The target is an HNH nuclease domain-containing protein from a marine sediment metagenome, possibly a single domain of it: MSKKYKGLKRTPRDKTLDDLQRRYIRLISGGYCKRCGEYVGERMIEVAHIYRRNRKTVRWDFRNVYPLCKDNPLTGRKGCHYQLDSDPIKMASFLYDVLTTEEVEDLQRLANMTIKDYPIDREKIKAELKEKIRLLEV

The starting antibody Fv, numbered sequentially along its heavy (H:) and light (L:) chains, is: VH: EVQLVESGGVVVQPGGSLRLSCAASGFTFSSYNMSWVRQAPGKGLEWVSLIKRSSGYTYYADSVKGRFTISRDNSKNSLYLQMSSLRAEDTALYYCASIELILGHPLGNYLDVWGKGTTVTVSS VL: DIQMTQSPSSLSASVGDRVTITCQASQVNVESLNWYQQKPGKAPKLLIYDTSKLQTGVPSRFSGSGSGTDFTFTISSLQPEDIATYYCQQDFFNFITFGPGTKVDIK

Predicted complex (target, then binder):
Amino acid sequence: MSKKYKGLKRTPRDKTLDDLQRRYIRLISGGYCKRCGEYVGERMIEVAHIYRRNRKTVRWDFRNVYPLCKDNPLTGRKGCHYQLDSDPIKMASFLYDVLTTEEVEDLQRLANMTIKDYPIDREKIKAELKEKIRLLEV
Amino acid sequence: EVQLVESGGVVVQPGGSLRLSCAASGFTFSSYNMSWVRQAPGKGLEWVSLIKRSSGYTYYADSVKGRFTISRDNSKNSLYLQMSSLRAEDTALYYCASIELILGHPLGNYLDVWGKGTTVTVSS
Amino acid sequence: DIQMTQSPSSLSASVGDRVTITCQASQVNVESLNWYQQKPGKAPKLLIYDTSKLQTGVPSRFSGSGSGTDFTFTISSLQPEDIATYYCQQDFFNFITFGPGTKVDIK
Repeated sequence: MSKKYKGLKRTPRDKTLDDLQRRYIRLISGGYCKRCGEYVGERMIEVAHIYRRNRKTVRWDFRNVYPLCKDNPLTGRKGCHYQLDSDPIKMASFLYDVLTTEEVEDLQRLANMTIKDYPIDREKIKAELKEKIRLLEV
Repeated sequence: EVQLVESGGVVVQPGGSLRLSCAASGFTFSSYNMSWVRQAPGKGLEWVSLIKRSSGYTYYADSVKGRFTISRDNSKNSLYLQMSSLRAEDTALYYCASIELILGHPLGNYLDVWGKGTTVTVSS
Repeated sequence: DIQMTQSPSSLSASVGDRVTITCQASQVNVESLNWYQQKPGKAPKLLIYDTSKLQTGVPSRFSGSGSGTDFTFTISSLQPEDIATYYCQQDFFNFITFGPGTKVDIK
């Protein structure tokens, strides 16, 4: 492409933010599941969303994302990620363990908004994730 | 006023069992994760256990895992620590404490309200 | 196995002195560090949470800083009522760890 496009800055794509978030979540977990507290190793840690990823207003909100263990194929044990995704009562109990009532209400409110009504700053999210990863890699 | 009051600390023989209680008042007990912390005479603070407010999930220090059981009864505003297979090194002042959440992930917790403690002595 | 160290284990200083206590974590997995003051015969009291945030009602002479594994607690001008033992504390995925404590006395 010609140089007439210089100075334009791309908004970070979903995959870029998702990849940074996964890196961050696995690093802060140290291989431990936030719910059961078991050590499973970083590769066995999944990025679990309270409100699913299609809720872009909260997709990268730290209140909406937790390191949870995945299914163990060797033992057949269902991981905490599956257990919470498949049981709304367990999901609600976990949410109130890790967030205040006010935080739960705010997260719910934001999750029910559209990006038009609640625009997110993708550059700020990217910068925050990069800084958090940098502090953990000291 | 916000208050946590521990009770049940006594002198007990090694290998014995004991149940500690902590009564909460002046705040909504069911809104808080709760913890036990102990302090041996002349020593520092040692975390013992915590229990979550909603799921009831429990977590233990390695030094007490398998011997101690934390529980709560939100209808009675009470926290409990069932201790068994007691050892001399369990001799301590046992505090009950409330856990305040620091907002957001991965921010941690701090211990906000503390009781005065109840003394457990494991001695023959 | 998460460990916390504190330096120094004890100190004596004059009223008005700047006092610095350091805390080092064995791992960099959680960045929320808290500081407690415990006076003789009393329960601990939170002074600083989340590394640098001052709890309500705590005098501004108390401060905290740090990142990674290295954290610092400072009393800018030591007062007689600051005689106490100070503990750092971290929360790592529902496992709480205290440092061994630093005893502060007045000369």

All structures and binding effects here are predicted by computation, not measured in a laboratory.

Does predicted binding survive S to V at position H:54 and H to S at position H:105? H:S54 touches the target's S93, Y96 and D97 (target residues carry no prefix), and H:H105 rests against F62 and Y66.

Result: No, it weakens. Valine keeps the old contacts, but H:S105 only grazes E103, so losing the histidine's aromatic partners may be the cost.

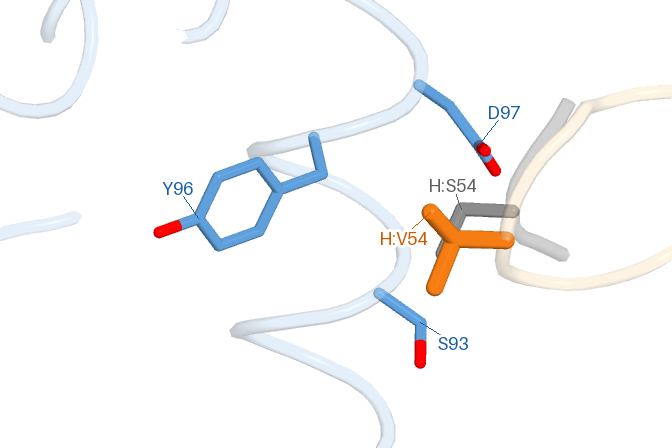
S to V at H:54 beside S93, Y96 and D97, with the old side chain gray, the new orange and the target blue. Dashes in these pictures mark polar contacts in a single prediction; a bond that most other predictions lack is treated as absent in the text.

Is predicted binding lower or higher after R to Q at position H:53 and E to V at position L:31? H:R53 hydrogen-bonds to the backbone of Y96 and L99, while L:E31 has no stable partner.

Result: Much lower. The variant cannot be placed reliably on the target. Glutamine plausibly lacks the reach for arginine's bonds.

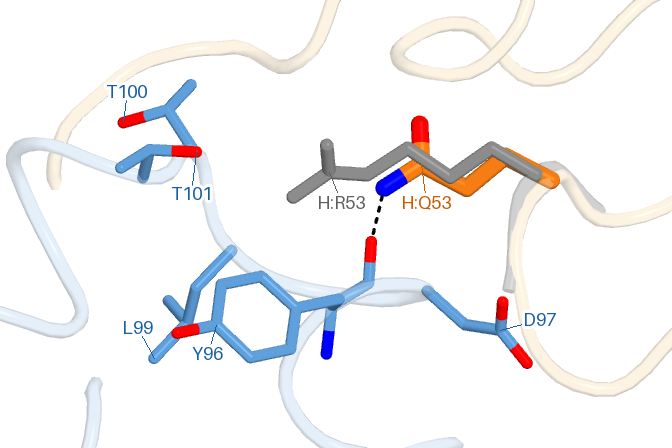
R to Q at H:53, with Y96, D97, L99, T100 and T101.

Hypothetically, would S to H at position H:55 and H to S at position H:105 make binding worse or better? H:S55 hydrogen-bonds to D97 through both backbone and side chain, and H:H105 meets F62 and Y66.

Result: Far worse in the prediction, with no dependable binding arrangement. The H:105 swap appeared earlier with less harm, suggesting that histidine fits poorly beside D97.

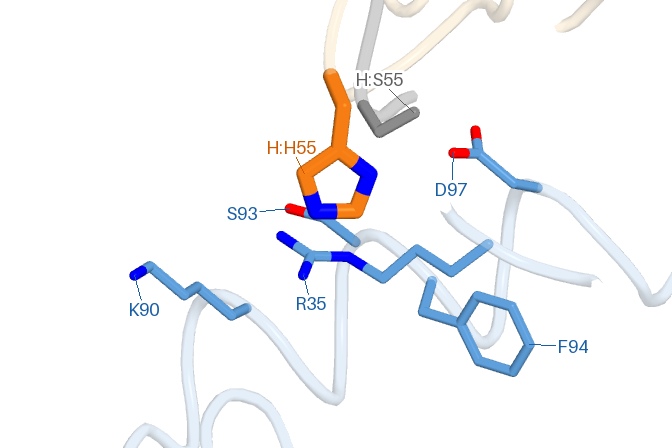
S to H at H:55, with R35, S93 and D97.

Does modelled binding survive N to Y at position L:29 and F to L at position L:95? L:N29 brushes L27, I28, G30 and L136, and L:F95 lies against G37.

Result: No, it weakens. Tyrosine settles against L136, but leucine finds no lasting contact. A flat ring may cover the exposed backbone of G37 better.

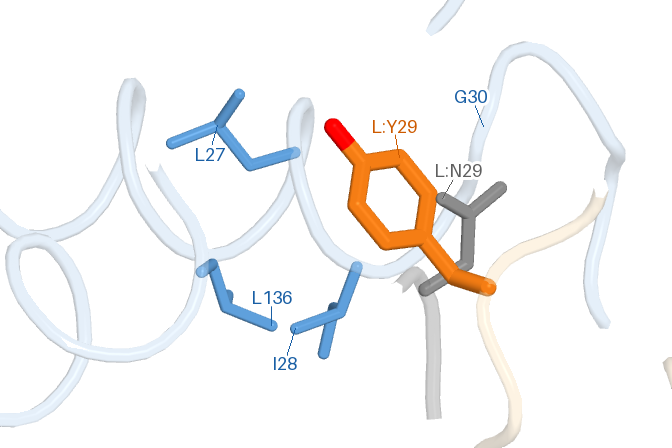
N to Y at L:29, with L27, I28, G30 and L136.

Is computed binding lower or higher after L to F at position H:103 and E to S at position L:31? H:L103 touches E103, and L:E31 has no regular contact.

Result: Higher, and this variant becomes the working design, carrying both swaps forward. H:F103 spans E102 and E103, while L:S31 remains unengaged. The broader ring may cover the glutamates' carbon stems, though removing the L:31 charge could also contribute.

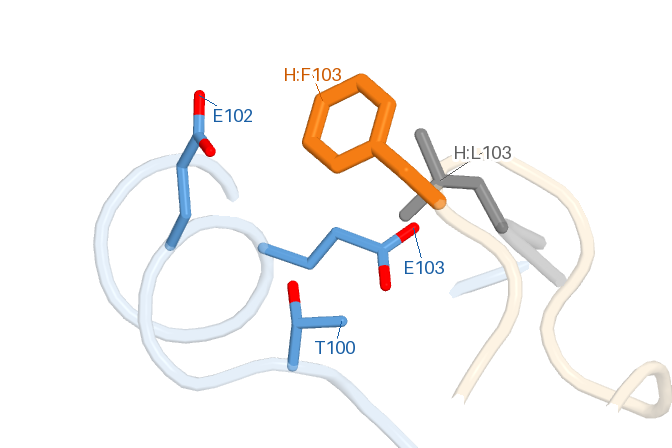
L to F at H:103, with T100, E102 and E103.

Would S to A at position H:54 and F to M at position L:93 make binding worse or better? H:S54 now hydrogen-bonds to S93 as well as D97, and L:F93 touches I28, S29, Y32, C33, K34 and P67.

Result: Better, by prediction, and both swaps join the working design. Alanine loses the S93 bond but keeps the backbone bond to D97. Methionine retains S29, Y32, K34 and P67, and L:N94 gains a hydrogen bond to K34. A flexible side chain may fit this hollow more comfortably, but neither swap is isolated.

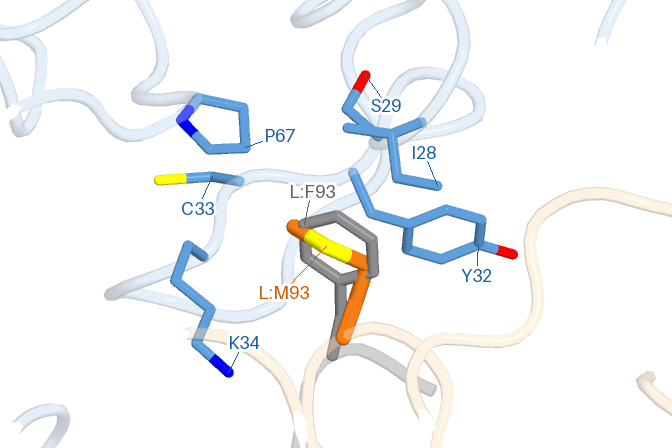
F to M at L:93, with S29, Y32, K34 and P67.

Does predicted binding survive F to I at position H:103 and M to G at position L:93? H:F103 covers E102 and E103, and L:M93 sits among S29, Y32, K34 and P67.

Result: No, it falls. Isoleucine loses E102, glycine only skims the target, and H:G104 loses its backbone bond to E103. Emptying the L:93 hollow probably hurts.

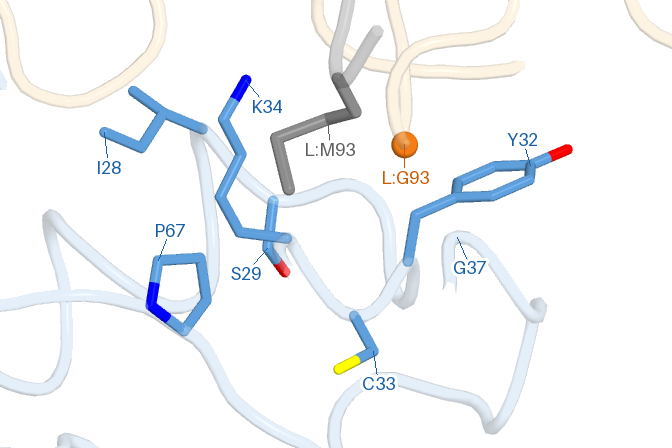
M to G at L:93, with S29, Y32, K34 and P67.

Is modelled binding lower or higher after N to T at position L:94 and F to H at position L:95? L:N94 hydrogen-bonds to K34, and L:F95 touches Y32 and G37.

Result: Neither; essentially the same, so the working design stays. Histidine disengages, but threonine meets G37 and the L:M93 backbone bonds to K34, perhaps compensating.

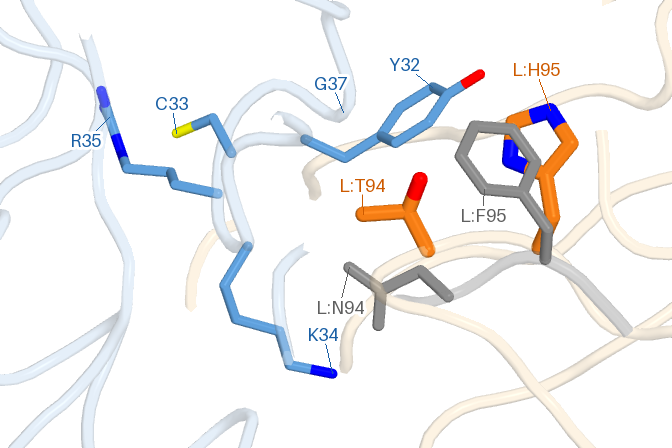
N to T at L:94 and F to H at L:95, with Y32, K34 and G37.

Hypothetically, would S to Y at position H:55 and F to N at position H:103 worsen or improve binding? H:S55 bonds to D97, and H:F103 lies over E102 and E103.

Result: The prediction is far worse. Tyrosine touches S93 but loses the side-chain bond to D97, and asparagine loses E102. As with histidine, a ring seems a poor substitute for H:S55.

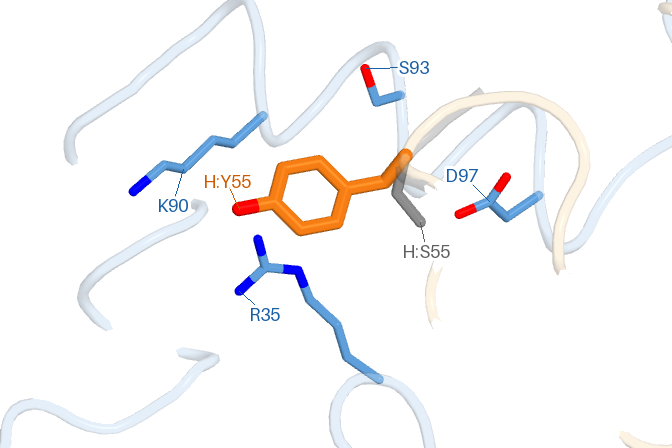
S to Y at H:55, with R35, S93 and D97.

Does computed binding survive R to G at position H:53 and L to F at position H:101? H:R53 bonds to the Y96 and L99 backbone, and H:L101 rests on V98, L99 and T100.

Result: No, it weakens. Phenylalanine adds contact with D97, but glycine cannot replace arginine's hydrogen bonds, whose loss likely outweighs any gain.

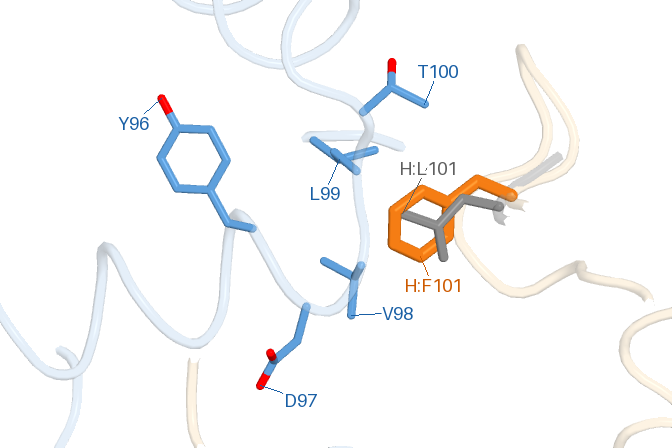
L to F at H:101, with D97, V98, L99 and T100.

Is predicted binding lower or higher after Y to Q at position H:57 and F to N at position H:103? H:Y57 leans on R35 and C36, and H:F103 on E102 and E103.

Result: Neither; about the same, and nothing is carried forward. Glutamine merely brushes R35 and C36, and asparagine keeps only E103. Both rings therefore look dispensable, which points to the H:55 tyrosine as the earlier culprit.

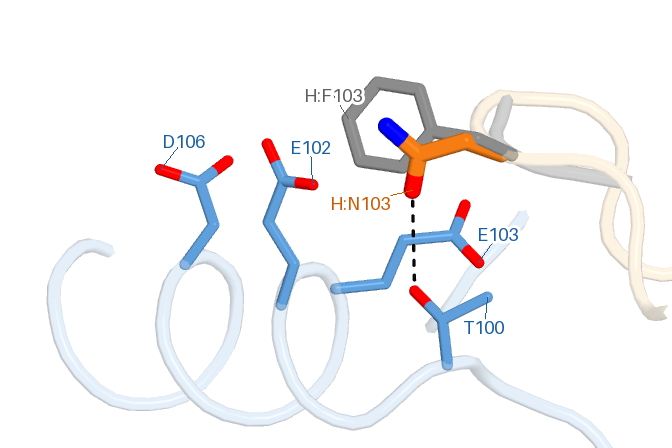
F to N at H:103, with E102, E103 and D106.

Would R to L at position H:53 and L to E at position H:107 make binding worse or better? H:R53 holds the Y96 and L99 backbone, and H:L107 touches K34.

Result: Much worse, as modelled. Leucine touches Y96 without hydrogen-bonding, and glutamate forms no salt bridge with K34. The lost arginine bonds are again a likely cause.

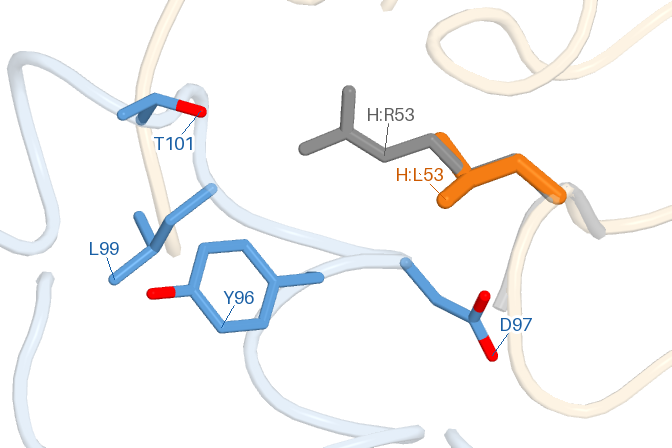
R to L at H:53, with Y96, D97 and L99.

Does predicted binding survive K to R at position H:52 and M to A at position L:93? H:K52 touches D97 near the like-charged K34, and L:M93 fills its hollow.

Result: No, it drops. Arginine adds a bond to the K34 backbone, but alanine reaches only Y32, and L:N94 loses a bond to K34. Alanine probably leaves too much space unfilled.

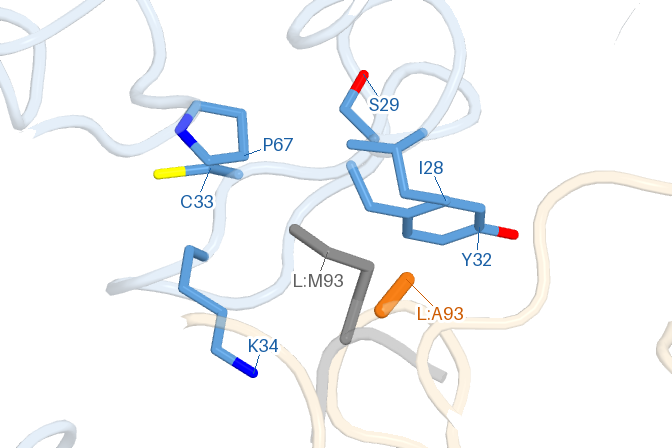
M to A at L:93, with S29, Y32, K34 and P67.

Is computed binding lower or higher after F to K at position H:103 and M to F at position L:93? H:F103 meets E102 and E103, and L:M93 meets S29, Y32, K34 and P67.

Result: Lower, although lysine forms a salt bridge with E102. Phenylalanine misses P67, and L:N94 again loses a bond to K34, consistent with methionine fitting better.

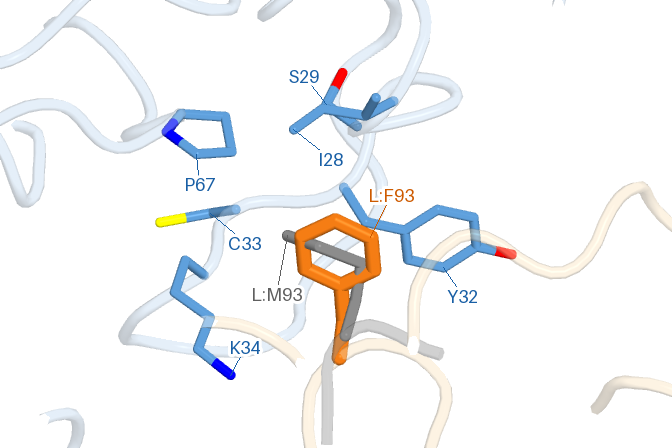
M to F at L:93, with S29, Y32, K34 and P67.

Hypothetically, would Y to E at position H:57 and M to S at position L:93 worsen or improve binding? H:Y57 touches R35 and C36, and L:M93 reaches from S29 to P67.

Result: Predicted binding worsens. Glutamate pairs with R35 but sits near the negative D97, while serine makes only glancing contacts. Repulsion and an underfilled hollow could both contribute.

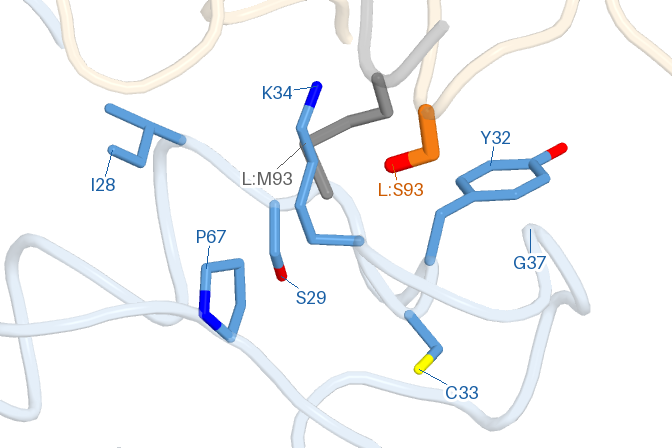
M to S at L:93, with Y32, C33, K34 and G37.

Does modelled binding survive K to L at position H:52 and Y to V at position H:57? H:K52 lies against D97 near K34, and H:Y57 against R35 and C36.

Result: No, it weakens greatly. Leucine still touches D97, valine hardly reaches R35 and C36, and L:N94 loses its bond to the K34 backbone. Since glutamine was tolerated at H:57, losing the positive charge beside D97 may matter more.

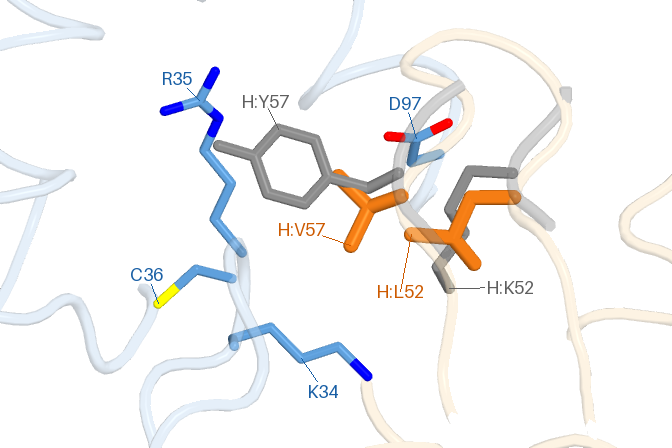
Y to V at H:57 and K to L at H:52, with K34, R35, C36 and D97.

The best design carries H:F103, L:S31, H:A54 and L:M93. It is predicted to bind far better than the start, with a confidently modelled interface. Its sequence is: VH: EVQLVESGGVVVQPGGSLRLSCAASGFTFSSYNMSWVRQAPGKGLEWVSLIKRASGYTYYADSVKGRFTISRDNSKNSLYLQMSSLRAEDTALYYCASIELIFGHPLGNYLDVWGKGTTVTVSS VL: DIQMTQSPSSLSASVGDRVTITCQASQVNVSSLNWYQQKPGKAPKLLIYDTSKLQTGVPSRFSGSGSGTDFTFTISSLQPEDIATYYCQQDFMNFITFGPGTKVDIK

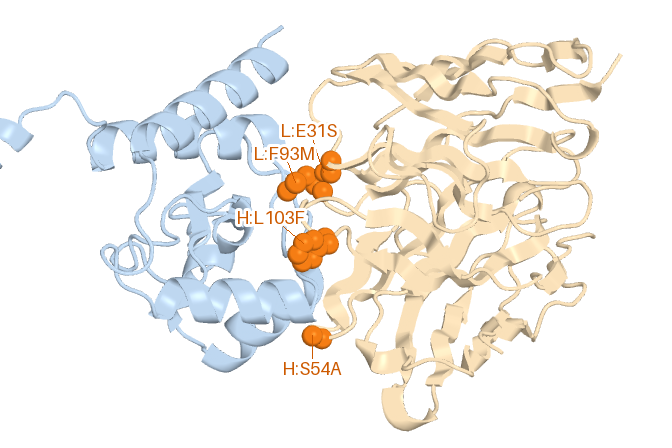
The final complex, with the target pale blue, the binder pale orange and the changed side chains as orange spheres.

The predictions favor a hydrogen-bond network around the target's D97: H:N33 bonding to its backbone, a positive residue at H:52, arginine at H:53 reaching the Y96 and L99 backbone, and small residues at H:54 and H:55, with serine at the latter. They also favor flexible, nonpolar methionine at L:93, among S29, Y32, K34 and P67. H:L101 and H:P106 add nonpolar contact around L99, while H:57, H:103, L:94 and L:95 appear more tolerant.

Because the swaps came in pairs, individual effects remain inferences. The predictions argue against replacing H:R53, putting rings at H:55, shrinking L:93, or assuming that a new salt bridge will improve binding.